Side-chain edits in a nanobody directed at a GatB/YqeY domain

A helical surface that mixes aliphatic and charged side chains poses a chemical problem: a binder must cover the nonpolar groups without stranding the polar ones away from water. The target here, a GatB/YqeY domain-containing protein from the unclassified Parcubacteria group, presented such a surface to a nanobody. All structures and outcomes were computed, so a prediction rather than an assay decided each comparison.

Target sequence: MSLKQKIQEDLNSALKARENLKRVVLSSLLSAIHNKEIEKRTIQKLQEAAELTDEEIIKVIQTEIKKRKQAIELYEKGNRPELAKKEKEEMDILLKYILI

Starting nanobody: QVQLVETGGGSVQAGDSLTLSCAASERLDDDYFMGWYRQVPGKEREPVAALHVGTGVTNYADSVEGRFTISRDNAKNTMYLRMSSLKPEDTAVYYCAASGRYFRPGSIDYWGQGTQVTVSS

The predicted pose of the binder on its target:
Amino acid sequence: MSLKQKIQEDLNSALKARENLKRVVLSSLLSAIHNKEIEKRTIQKLQEAAELTDEEIIKVIQTEIKKRKQAIELYEKGNRPELAKKEKEEMDILLKYILI
Amino acid sequence: QVQLVETGGGSVQAGDSLTLSCAASERLDDDYFMGWYRQVPGKEREPVAALHVGTGVTNYADSVEGRFTISRDNAKNTMYLRMSSLKPEDTAVYYCAASGRYFRPGSIDYWGQGTQVTVSS
């Protein structure tokens, strides 16, 4: 099973379990993956949809983690611990996909 | 440069518990991933459990989720795999592993020597 399929299955499960934060994070991740697939098709001049490899998806996930690390630093510097906590929770969801 | 040393392997019966330990020769960066792989003879190594050093976030292979628990003692540079409700299919050589990037075979920076776990029915 590909990493993209795993993310999609986990999104479906989060919907059924009403895990709202997980649902939003995974939905956003799938959108970011889709945007990269569009970019890949354009750059490589492919006539058909180009799916990302698992390695390419890991790079998308790492970019999304980096964004949240940067937001956490800004919110902590700005004394906004409630916003930093939300970013940490989102980052923890993403981290699971580069662990296994 | 970093050495990983596994201990705690052995032979047990189905339903038993066993805890593996992995001592690292030095403290790994908070951005590192640490975890366990296992290998059945004739098959490729497969990931079992992993954690992110800095946050403590963990994940598990579907086949062991709910039965295995990965943890780490920061003070001792030691990672643990507590294996409960062991099954004969858990029989394998277990490897400690660490990576500065992500936890997949091609990304692993350091491997331990392996420790045998044998589960009899």

Residues were numbered sequentially along each chain, not by an antibody convention. Every edit was made in the binder, on the best design so far.

(1) The sequence containing Ala50→Ser was predicted to bind far more loosely than the starting design. In CDR2, Ala50 had rested against target Leu99 and Ile100, whereas the variant could not be placed reliably. A hydroxyl was probably costly against these nonpolar side chains.

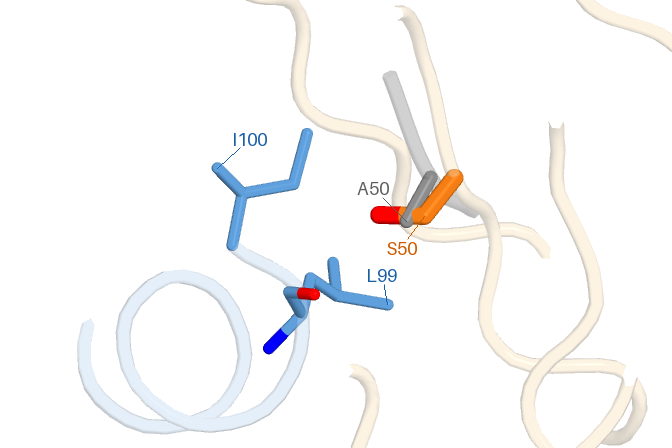
Ala50→Ser beside target Leu99 and Ile100, with the old side chain gray, the new one orange and target residues blue. In every panel, a dashed line is a polar contact in that particular model; a bond that most other predictions lack is treated as absent in the text.

(2) By the model's reckoning, the Phe103→Gly variant was a much weaker binder than the starting design. This CDR3 residue had covered target Leu99 and formed a backbone-to-backbone hydrogen bond with target Ile98. No dependable complex emerged with glycine, which presumably removed the packing and loosened the loop.

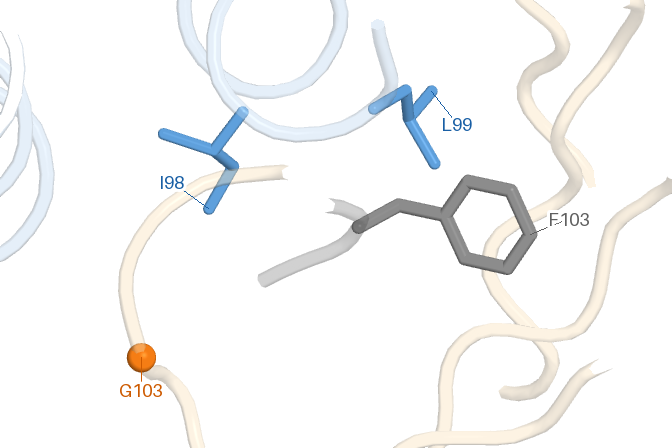
Phe103→Gly overlaid on the earlier design's pose, with target Ile98 and Leu99.

(3) As a variant of the starting design, Arg101→Asp was a stronger predicted binder and was carried forward. Aspartate preserved this CDR3 position's backbone hydrogen bond to target Gln62 and added a second through its side chain. Removing a long cation near target Lys59 may have mattered more than the added bond.

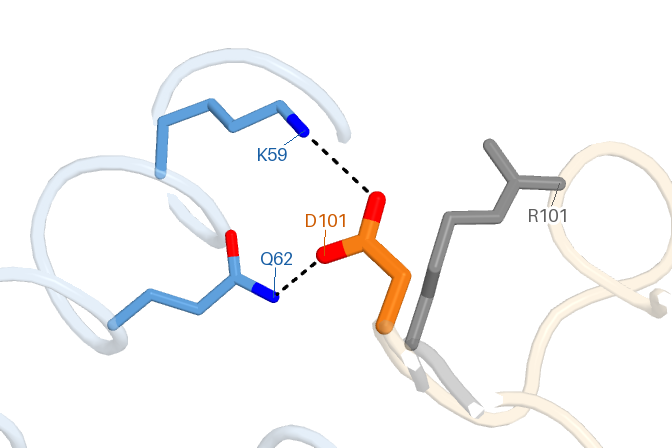
Arg101→Asp with target Lys59 and Gln62.

(4) His52→Tyr improved computed binding over the best design so far and was retained. Like histidine, the CDR2 tyrosine lay against target Leu95, but it also hydrogen-bonded to target Lys69. Binder Thr55 shifted from target Leu95 to hydrogen-bond with target Asp92, while binder Thr58 lost its bond to target Lys96. The phenol ring may simply have fitted this space better.

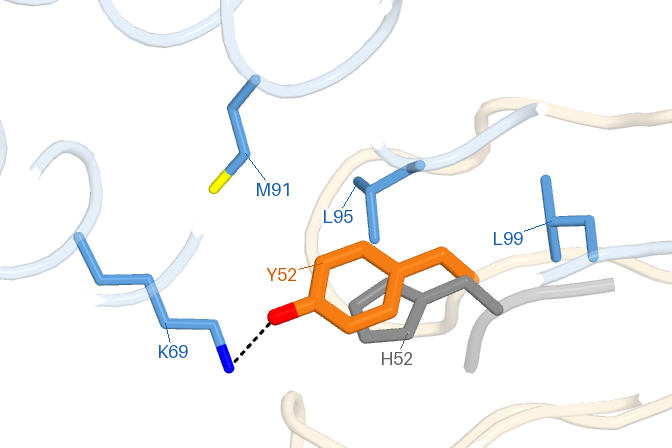
His52→Tyr among target Lys69, Met91, Leu95 and Leu99.

(5) The binder bearing Tyr52→Arg was expected to hold the target far less well than the best design so far. Its position was uncertain, leaving no evident replacement for tyrosine's contacts with target Leu95 and Lys69. A flexible cation beside that lysine was plausibly unfavorable.

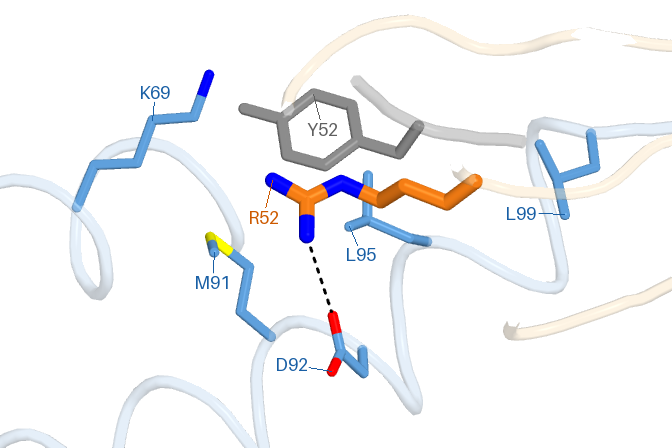
Tyr52→Arg among target Lys69, Met91, Asp92, Leu95 and Leu99.

(6) The sequence containing Tyr52→Leu and Thr55→Ile was predicted to bind much more loosely, with no trustworthy binding geometry. Neither aliphatic replacement could supply the earlier hydrogen bonds, from Tyr52 to target Lys69 and from Thr55 to target Asp92. The loss could not be assigned to either edit alone.

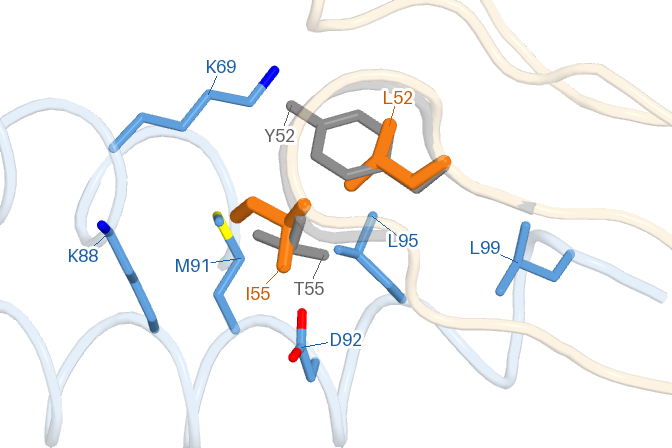
Tyr52→Leu and Thr55→Ile overlaid on the earlier pose, with target Lys69, Lys88, Met91, Asp92, Leu95 and Leu99.

(7) By the model's reckoning, the variant with Phe33→Tyr and Arg104→Ser was a weaker binder than the best design so far. In CDR1, Tyr33 kept phenylalanine's contacts with target Leu95, Ile98 and Leu99. In CDR3, serine gave up arginine's packing against target Ile58 and Ile98 and its hydrogen bond to the target Ile100 backbone. This suggested position 104 as the cause, although the edits were not separated.

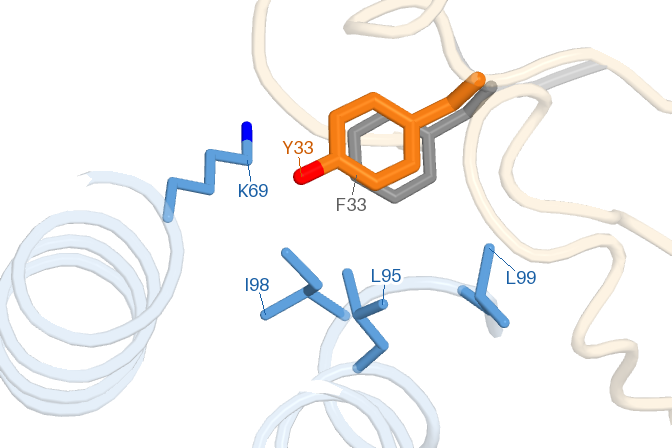
Phe33→Tyr with target Lys69, Leu95, Ile98 and Leu99.

(8) As a variant of the best design so far, Ala50→Arg with Thr55→Asn was a far weaker predicted binder. Ala50 had touched target Leu99 and Thr55 had bonded to target Asp92, but the new complex could not be modelled with confidence. Arginine may have crowded the nonpolar contact, though a contribution from asparagine remained possible.

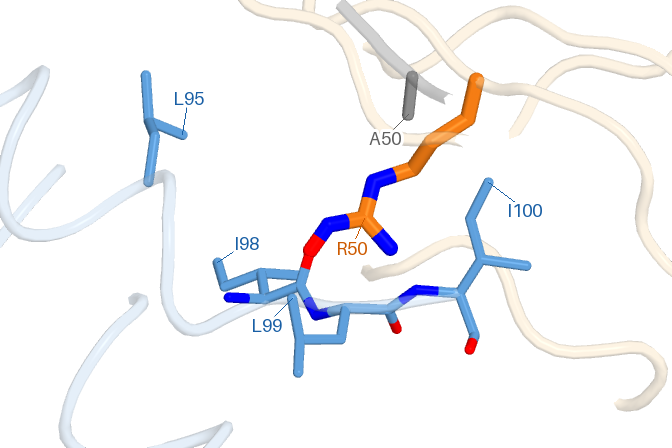
Ala50→Arg with target Leu95, Ile98, Leu99 and Ile100.

(9) Phe33→Leu together with Pro105→Leu improved computed binding, and both edits were carried forward. Leu33 stayed against target Ile98 and Leu99 but no longer reached target Leu95. CDR3 position 105 made no persistent contact before or after, and binder Arg104 left the side chain of target Ile98. The contacts did not explain the gain, and neither edit could be credited alone.

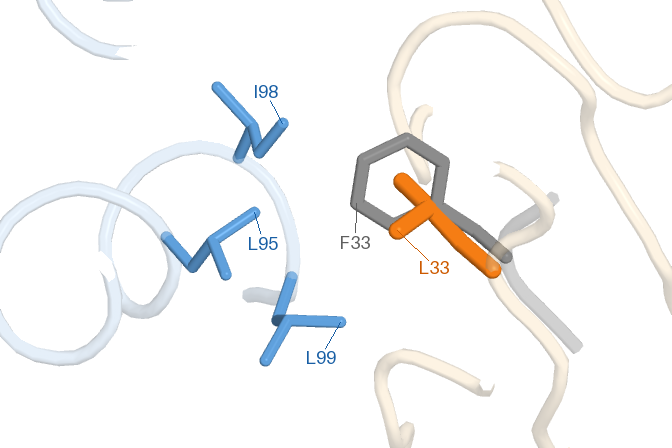
Phe33→Leu with target Leu95, Ile98 and Leu99.

(10) The binder bearing Arg104→Met was expected to hold the target much less well than the best design so far. Arginine had been hydrogen-bonded to the backbone of target Tyr97 and Ile100, whereas methionine only grazed target Gln62. Like serine earlier, it lacked the guanidinium group that apparently anchored CDR3 near the end of the helix.

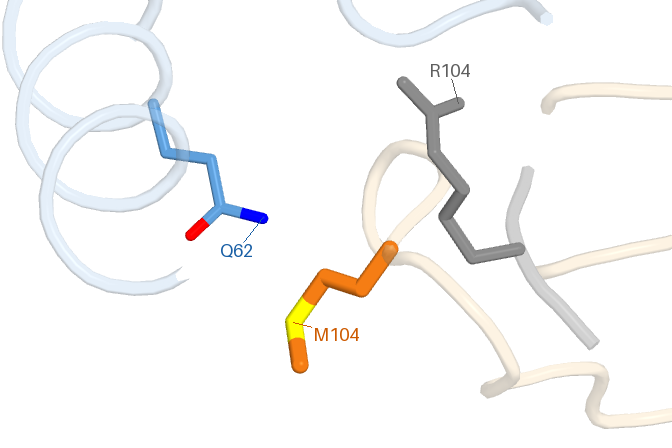
Arg104→Met with target Gln62, the old binder overlaid on the new pose.

(11) The sequence containing Tyr52→Trp was predicted to bind far more loosely. Tyrosine by then contacted only target Leu95; tryptophan lay against target Lys69 as well, while binder Thr55 lost its packing on target Asp92. The larger ring may have displaced CDR2, but the contacts did not account for so large a loss.

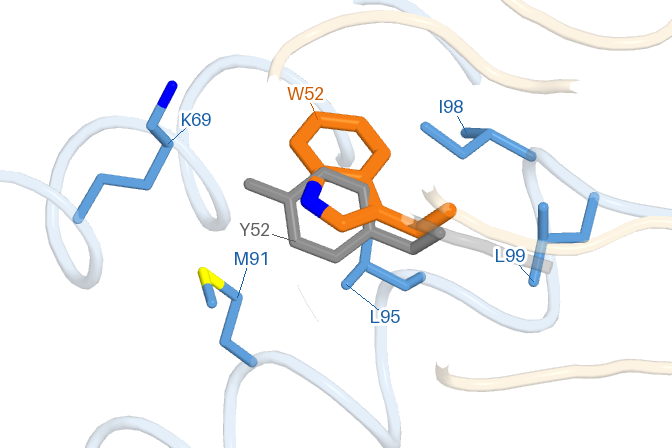
Tyr52→Trp among target Lys69, Met91, Leu95, Ile98 and Leu99.

(12) By the model's reckoning, the Leu51→Tyr variant was a much weaker binder than the best design so far. Both residues made only glancing contact with target Leu99, so the interface offered no explanation. The bulkier side chain may have disturbed the nanobody's own packing beneath CDR2.

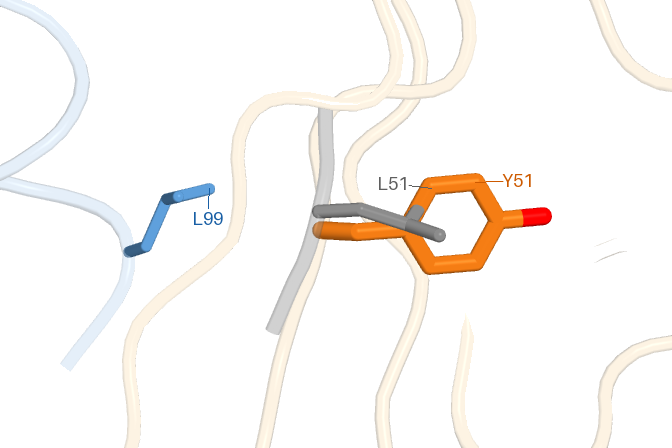
Leu51→Tyr with target Leu99.

(13) As a variant of the best design so far, Asp101→Thr was about equally effective in prediction, and aspartate was kept. Threonine lost the hydrogen bond to target Gln62, merely brushing that residue and target Ile98. The bond therefore seemed dispensable, consistent with the earlier gain arising from the removal of arginine.

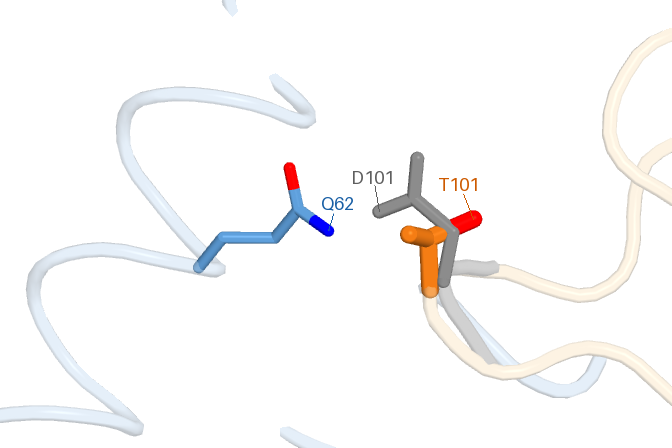
Asp101→Thr with target Gln62.

(14) Tyr52→Asp reduced computed binding relative to the best design so far. Aspartate scarcely reached target Leu95 and Leu99, and the salt bridge from binder Asp31 to target Lys69 disappeared, as did the bond from binder Thr55 to target Asp92. A new salt bridge between binder Asp101 and target Lys59 evidently did not compensate. The short carboxylate was probably a poor substitute for a ring against leucine.

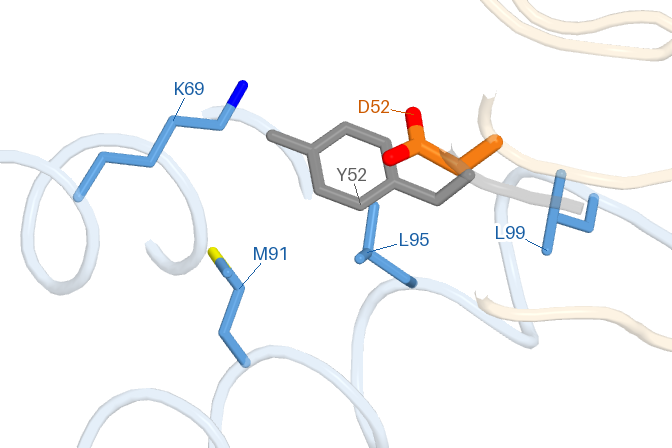
Tyr52→Asp among target Lys69, Met91, Leu95 and Leu99.

(15) The binder bearing Val57→Tyr was expected to hold the target far less well. The CDR2 tyrosine kept valine's contacts with target Asp92, Leu95 and Lys96 and added target Leu99. However, binder Asn59 lost its packing on target Lys96, and a backbone partner of binder Arg104 changed from target Ile100 to Leu99. The added bulk may have forced a less favorable arrangement.

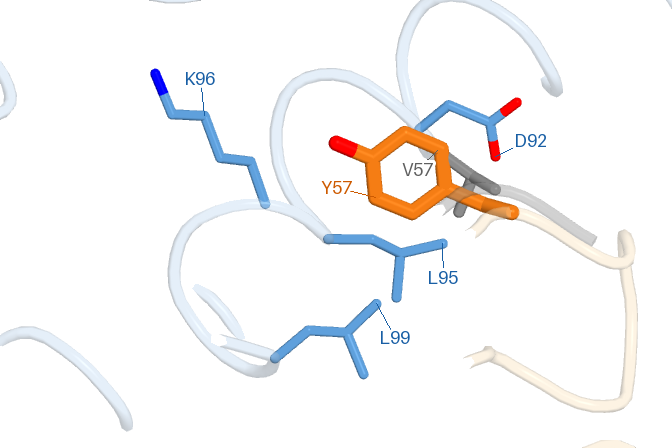
Val57→Tyr with target Asp92, Leu95, Lys96 and Leu99.

(16) The sequence containing Thr55→Trp was predicted to bind more loosely than the best design so far. Tryptophan still hydrogen-bonded to target Asp92 but packed instead against target Ile72, Lys88 and Met91, while binder Val57 lost contact with target Lys96. Wider coverage perhaps came at the expense of a close fit.

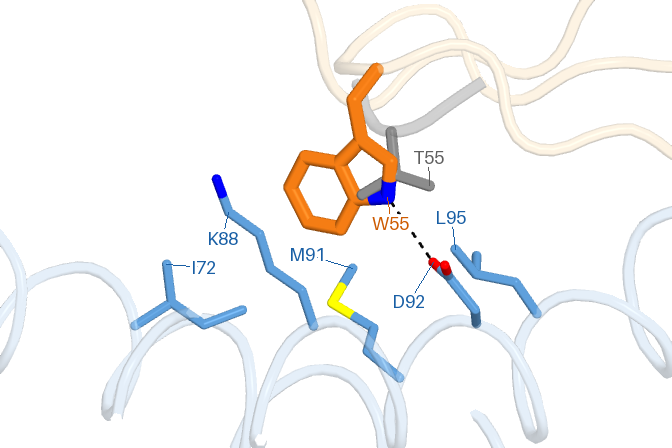
Thr55→Trp with target Ile72, Lys88, Met91, Asp92 and Leu95.

The best design overall was design 9, carrying Phe33→Leu, His52→Tyr, Arg101→Asp and Pro105→Leu. It was predicted to bind far better than the starting nanobody, with a confidently modelled interface.

Final sequence: QVQLVETGGGSVQAGDSLTLSCAASERLDDDYLMGWYRQVPGKEREPVAALYVGTGVTNYADSVEGRFTISRDNAKNTMYLRMSSLKPEDTAVYYCAASGDYFRLGSIDYWGQGTQVTVSS

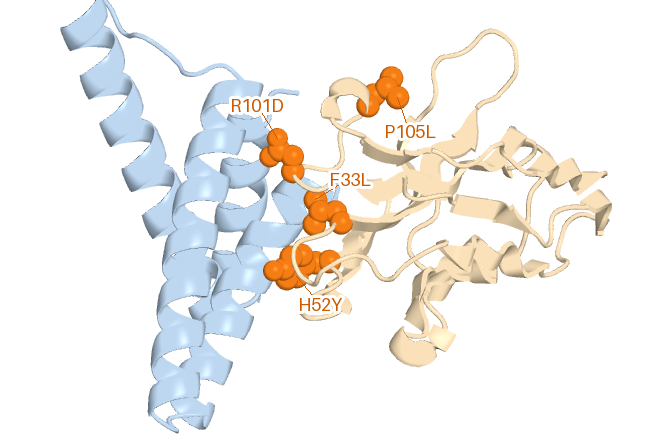
The final complex, with the target pale blue, the binder pale orange and side chains differing from the start as orange spheres.

The predictions favored closely fitted nonpolar cover for target Leu95, Ile98 and Leu99. The binder supplied it through a small Ala50, aliphatic Leu33 and Val57, and aromatic Tyr52, Tyr102 and Phe103. Around this core, polar binder residues had specific partners: Asp31 with target Lys69, Thr55 with target Asp92, Asn59 with the target Lys96 backbone, and Arg104 with the backbone of target Tyr97 and Ile100. At binder position 101, short aspartate or threonine served about equally, and aspartate outperformed arginine.

The predictions disfavored polarity at binder position 50, charge at 52, and removal of the Phe103 ring or the Arg104 guanidinium. They also disfavored larger aromatics in place of Leu51, Tyr52, Thr55 or Val57, even where these touched more of the target.